Mutations in a minibinder against Immunity protein 42

A strand tyrosine, flanked by methionine and valine side chains, marks the largely hydrophobic site on Immunity protein 42 from Gammaproteobacteria where a 66-residue helical minibinder is modelled. All structures and binding effects described here are computed, and none is measured.

Target sequence: MVIGDPHKFSFMIDIIDDWSSNGFISGLFYLSISGNVFPKELVNTTLNSELYIFFQKNESSLLTKPINNDLFKKNKFDAYKELYSITFPEDIDEDNNYIYSCRFGEIENNSCYIFSVSNGEFIRILGANVDDIIHDEEIKEIYISISELDTMIAKLRMYYDTNICT

Starting binder: MSERQEFLRILVTQFADKIKKSGTASSEDIEEIDARAERLENADDDDDDNEEEAEELLALIMRLLQ

Structure prediction before any mutation:
Amino acid sequence: MVIGDPHKFSFMIDIIDDWSSNGFISGLFYLSISGNVFPKELVNTTLNSELYIFFQKNESSLLTKPINNDLFKKNKFDAYKELYSITFPEDIDEDNNYIYSCRFGEIENNSCYIFSVSNGEFIRILGANVDDIIHDEEIKEIYISISELDTMIAKLRMYYDTNICT
Amino acid sequence: MSERQEFLRILVTQFADKIKKSGTASSEDIEEIDARAERLENADDDDDDNEEEAEELLALIMRLLQ
């Protein structure tokens, strides 16, 4: 199932029965930002765990929609670098800060980091594959209205409730 | 064209590039992937078989990546 516009912002969720076992519903979970799909690998995702955490923990920046007008207006490269440094501080004594993180576990396990920040009306979503250093050409971004995002999240919740939460 | 067909087209293009760069696929497999991807890219939006073609191409790519 695909939710949203693959050329703007979307989710793809496919249950693969051969990857699933008793108590685990597994398959494909990908997102697209400006026609670019994340993660960059073929990944087996435990869909019931991934979506339980997303909806029940309520910690994703796609749900909390944290407001930061400066990061919303900043150029793409500087915004992504700042978001990454907030999330993963270079100082080893500082804890990670996930306030702006979309927090998709398997996407992050595959070196892709997705952030979002709002101005109160729109949300800016930024994603990149980061191996060693951040490359500007790897950063993809999209702006969508909070109304459009809320519609997409409602469809994702309905899919989870109907097909996965059993 | 359905959102699923569009997403699958983007996804299979990304994974096809990985197979070509990996150097593990036969020249015949690469030619089949390229031919199927080109047909899917050039297909009429009204063709009822487009989504099935995209799913078959994804299944082929998944087998080759395993």

Binder helix 1 lies across target Tyr30, Met12 and Val37, while helix 3 reaches target Trp19 and Leu42. Each variant is compared with the baseline, the best design so far. Residues belong to the binder unless marked as the target's.

The first variant is Leu8→Val + Ala59→Tyr. Leu8 in helix 1 grazes target Met12, and Ala59 in helix 3 makes no persistent contact. The pair outperforms the start in silico and becomes the baseline. Val8 also just grazes the target and Tyr59 gains no lasting contact, so the interface does not explain the improvement.

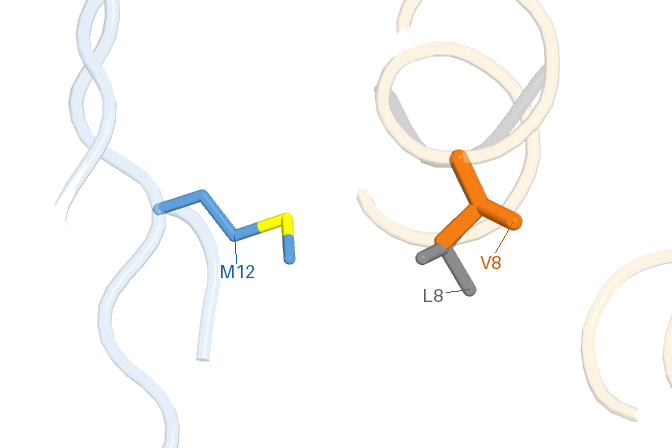
Leu8→Val beside target Met12, with the old side chain gray, the new one orange and the target's residues blue. In every panel, a dashed line is a polar contact in that particular model; the text counts only contacts that most of the models share.

Glu6→Pro replaces a helix 1 glutamate that rests on target Pro6 and hydrogen-bonds to target His7. The predicted effect is strongly negative. The binder cannot be placed reliably, plausibly because proline lacks a backbone amide hydrogen and disrupts the helix.

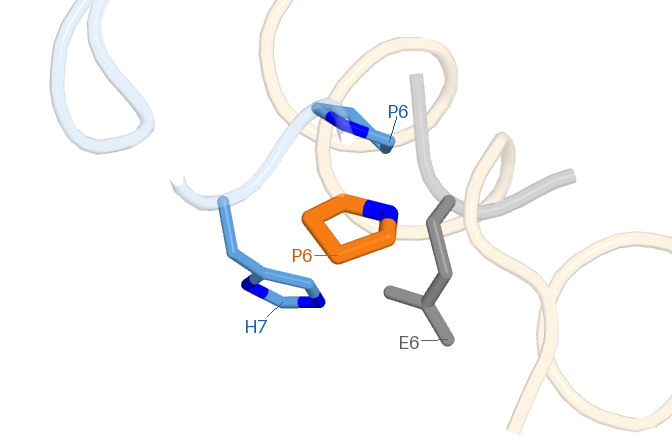
Glu6→Pro with target Pro6 and His7.

Phe7→Ile + Ile10→Val alters consecutive turns of helix 1. Phe7 nestles among target Val2, Pro6, Ser10, Met12, Tyr30, Leu31, Ser32 and Val37, while Ile10 touches target Pro6, Gly35 and Val37. This variant scores far below the baseline and has no dependable binding mode. Smaller side chains may leave the site underfilled, though their effects cannot be separated.

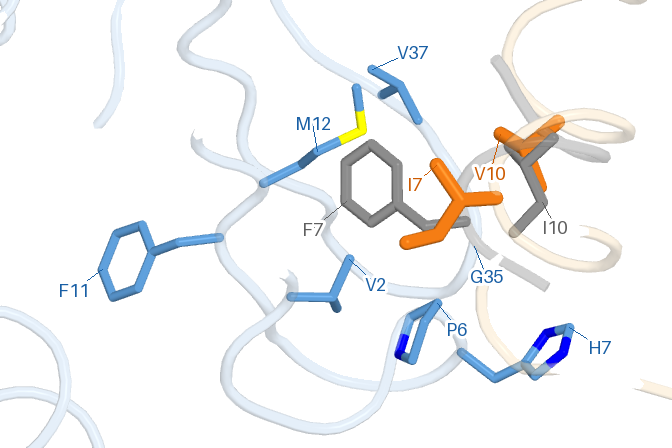
Phe7→Ile + Ile10→Val laid onto the baseline pose, near target Val2, Pro6, Met12 and Val37.

In Glu6→Ala + Ile10→Leu, both original residues touch target Pro6, and the glutamate also bonds to target His7. The variant is predicted to bind more tightly and is carried forward. Ala6 keeps the proline contact without the hydrogen bond, Leu10 keeps isoleucine's partners, and Met62 gains target Leu28. Both new residues favor helices, which may steady the binding face.

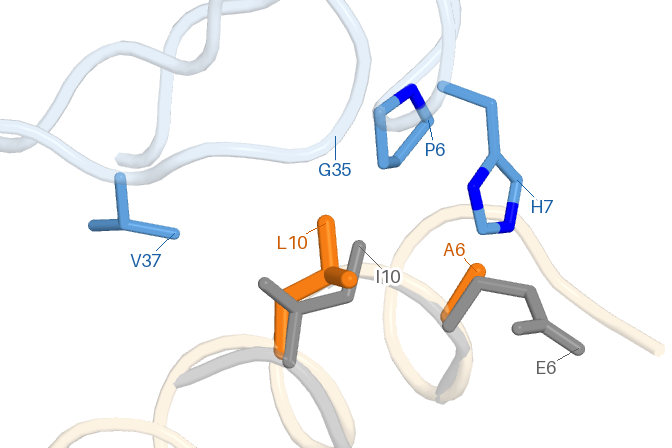
Glu6→Ala + Ile10→Leu with target Pro6, His7, Gly35 and Val37.

Gln14→Val removes a helix 1 amide that touches target Val37 and hydrogen-bonds to the backbone of target Val37 and Pro39. It scores above the baseline and replaces it. Val14 lies against target Lys40, and Lys18 adds packing against target Glu41. A compact nonpolar group may fit this loop well enough to outweigh the lost hydrogen bonds.

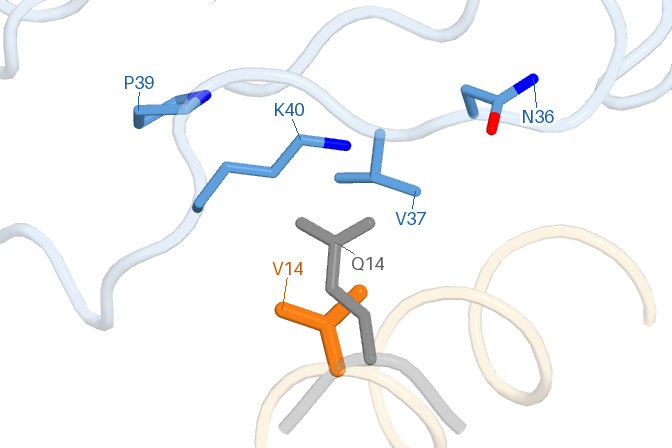
Gln14→Val with target Asn36, Val37, Pro39 and Lys40.

Phe7→Ile + Gln66→His changes the ring lying against the target's strands and the terminal glutamine, which brushes target Trp19 and Leu42. Binding is predicted to be much weaker, and no reliable complex emerges. The mutation shared with the earlier Phe7 variant makes loss of the ring the likely cause, although it is not isolated.

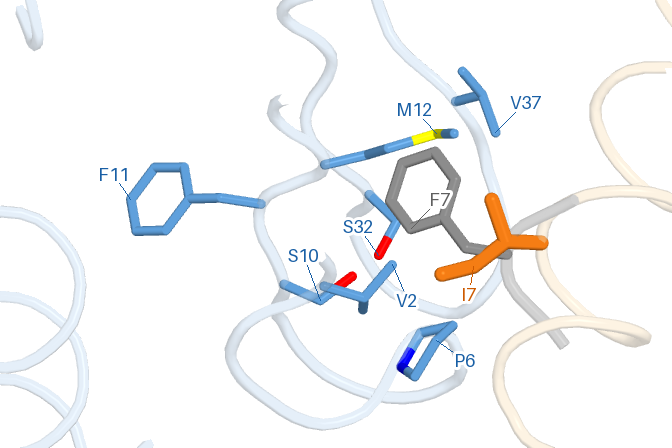
Phe7→Ile laid onto the baseline pose, near target Val2, Pro6, Met12 and Ser32.

Glu3→Asn shortens a residue early in helix 1 that leans on target Val2 and Pro6. The predicted effect is positive, and the mutation is kept. Asn3 still meets target Pro6 and hydrogen-bonds to the backbone of target Gly4, which probably helps anchor this end of the helix.

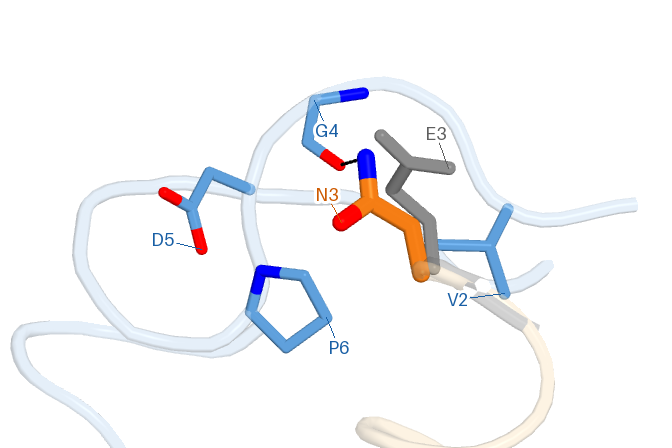
Glu3→Asn with target Val2, Gly4, Asp5 and Pro6.

Arg4→Phe replaces the helix 1 arginine that forms a salt bridge with target Asp14. The variant underperforms in silico. Phe4 and Asn3 both reach target Val2, and Lys18 bonds to the backbone of target Lys40, but these additions apparently do not repay the lost charge pair.

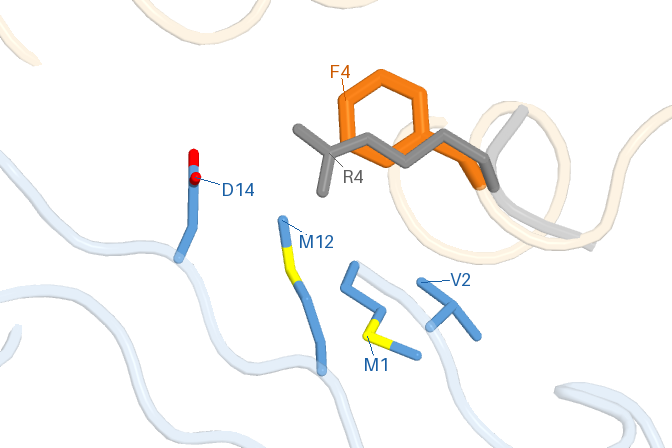
Arg4→Phe with target Met1, Val2, Met12 and Asp14.

Gln5→Ala + Ser27→Ala changes residues in helices 1 and 2 that have no lasting contact with the target. The result scores below the baseline. Neither alanine engages the target either, leaving the decline unexplained by contacts.

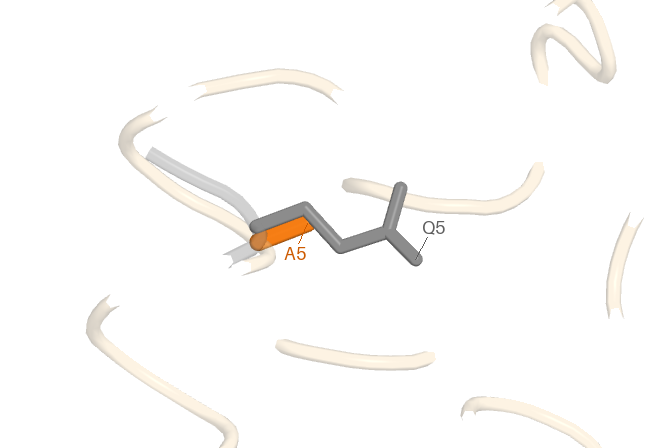
Gln5→Ala, with no target residue near enough to draw.

Met62→Val shortens a helix 3 side chain that spans target Trp19, Leu28 and Leu42. This design is predicted to bind more weakly. Val62 no longer reaches target Leu28. Tyr59 gains target Ile16 and a hydrogen bond to target Asp14, but Glu55 also approaches that aspartate. Lost reach and charge repulsion may both contribute.

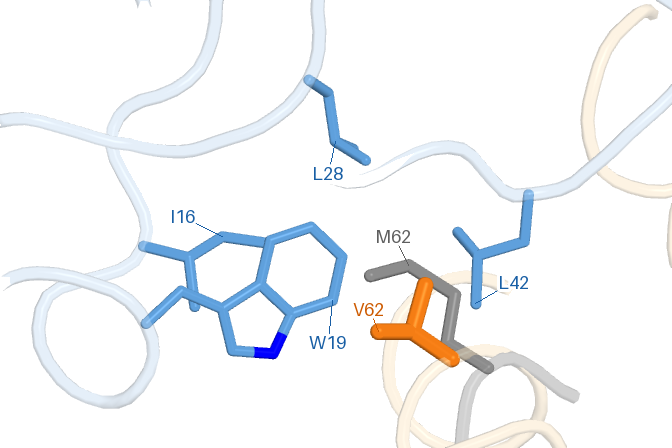
Met62→Val with target Ile16, Trp19, Leu28 and Leu42.

Val8→Leu restores the starting residue where valine only skims target Met12. The variant scores level with the baseline, so Val8 stays. Leu8 sits more fully on target Met12 and Arg4 reaches target Val2, while Glu55 nears the like-charged target Asp14. Position 8 seems to accept either residue, hinting that Tyr59 mattered in the first variant, although the background has since changed.

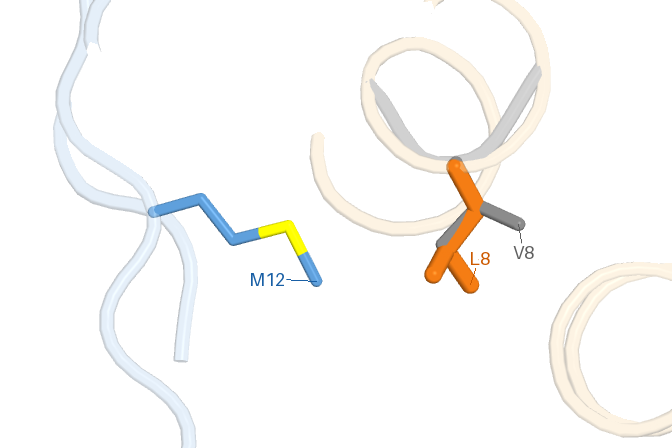
Val8→Leu beside target Met12.

Leu10→Met exchanges the side chain covering target Pro6, Gly35 and Val37. The predicted effect is neutral, and Leu10 is retained. Met10 holds the same partners and adds target His7, suggesting that either flexible hydrophobic residue covers this patch adequately.

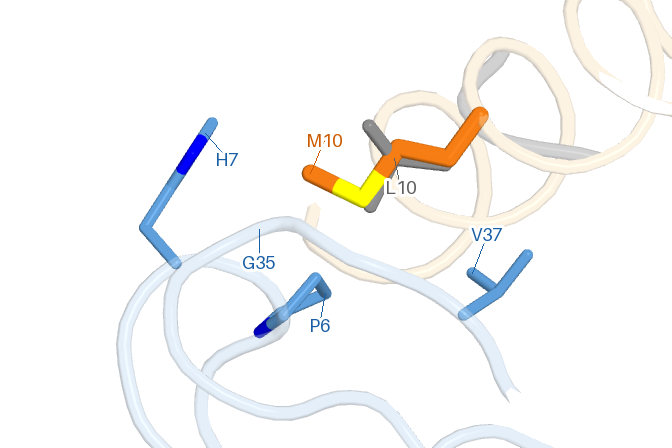
Leu10→Met with target Pro6, His7, Gly35 and Val37.

Arg4→Phe + Glu51→Asp removes the bridge to target Asp14 and shortens a helix 3 glutamate with no steady partner on the target. It underperforms heavily in silico. The new contacts resemble those of Arg4→Phe alone, except that Glu55 nears target Asp14. The larger loss suggests an added cost from Asp51, perhaps because aspartate suits helices poorly.

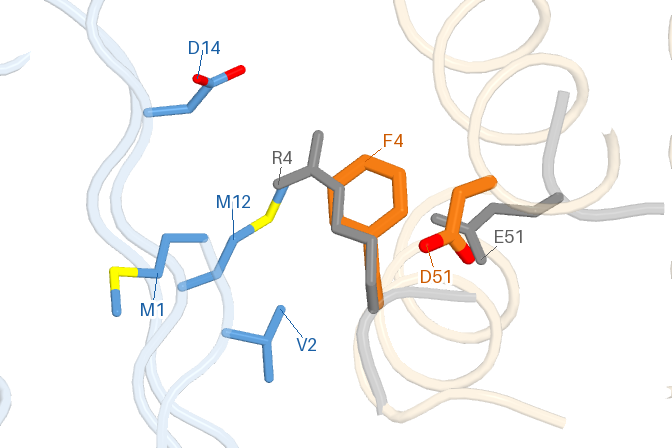
Arg4→Phe + Glu51→Asp, with target Met1, Val2, Met12 and Asp14.

Arg4→Phe + Lys18→His changes the same arginine and a helix 1 lysine that lies along target Lys40 and Glu41, forming a salt bridge with the latter. The pair scores far below the baseline. Phe4 touches target Val2 and His18 bonds to the backbone of target Lys40, but both salt bridges are gone. Losing the second probably explains the drop beyond Arg4→Phe alone.

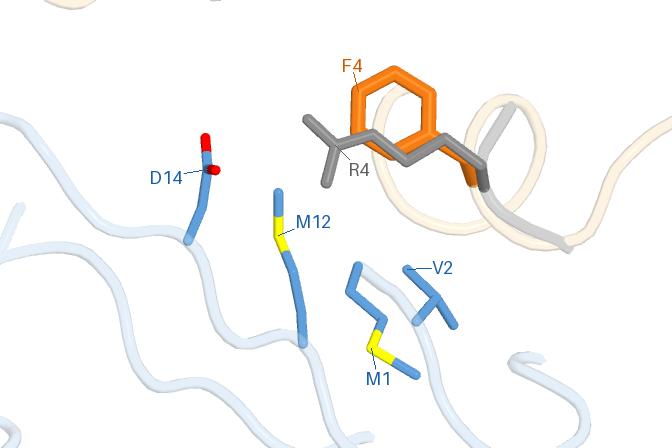
Arg4→Phe near target Met1, Val2, Met12 and Asp14.

Leu11→Tyr enlarges a helix 1 residue seated among target Met12, Tyr30 and Val37. It is predicted to bind far more weakly. Tyr11 retains only target Tyr30. Despite some new contacts elsewhere, Phe7, Leu10 and Val14 lose target Ser10, Val37 and Lys40, respectively. The bulky phenol probably shifts the helix out of its seat.

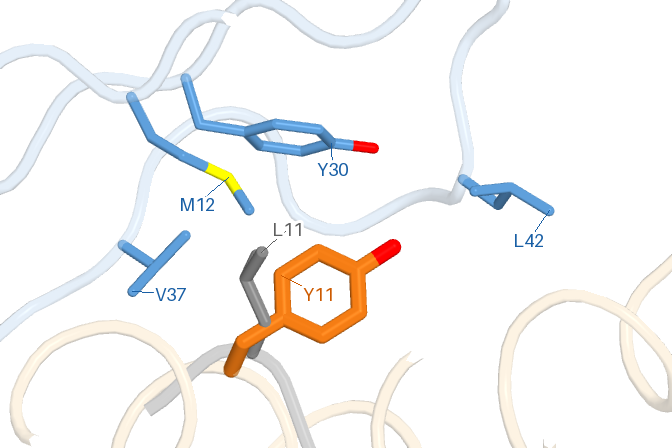
Leu11→Tyr with target Met12, Tyr30, Val37 and Leu42.

Phe7→Tyr + Leu11→Val alters neighbors that share target Met12, Tyr30 and Val37. The predicted effect is strongly negative, with no trustworthy placement of the binder. A buried hydroxyl at position 7, a gap at position 11, or both could be responsible.

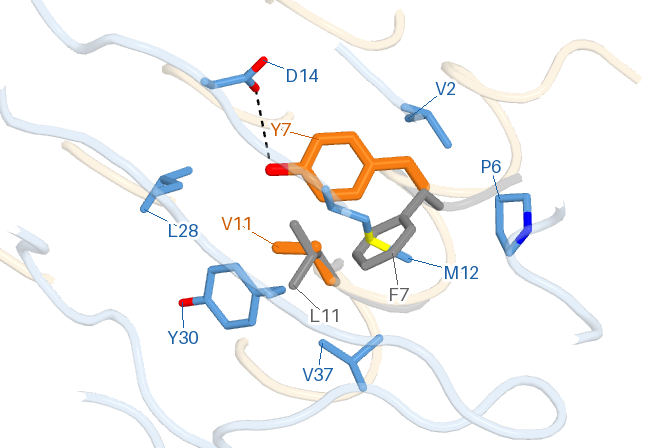
Phe7→Tyr + Leu11→Val with target Val2, Pro6, Met12, Tyr30 and Val37.

The best design carries Glu3→Asn + Glu6→Ala + Leu8→Val + Ile10→Leu + Gln14→Val + Ala59→Tyr. It is predicted to bind far more tightly than the start, and its interface is modelled with confidence.

Final binder: MSNRQAFVRLLVTVFADKIKKSGTASSEDIEEIDARAERLENADDDDDDNEEEAEELLYLIMRLLQ

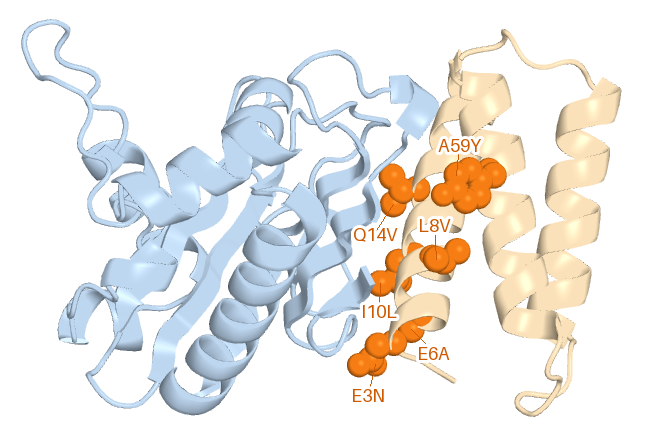
The final complex, with the target pale blue, the binder pale orange and side chains that differ from the start as orange spheres.

The predictions favor an unbroken helix 1 that presents Phe7 and Leu11 to target Met12, Tyr30 and Val37, supported by leucine or methionine at position 10. On helix 3, they favor the long methionine at position 62, which reaches target Trp19, Leu28 and Leu42. Phe15 and Leu65 also contact target Leu42, though neither is varied. Around this core, the preferred residues are asparagine at position 3 for a backbone hydrogen bond, compact valine at 14, and positive side chains at 4 and 18 opposite target Asp14 and Glu41. Alanine suffices at position 6.

The predictions disfavor proline at position 6, tyrosine at 11, valine at 62 and trading the salt bridges for other contacts. Every variant that replaces Phe7 also fares very poorly, though always alongside a second mutation, so that ring is best left in place.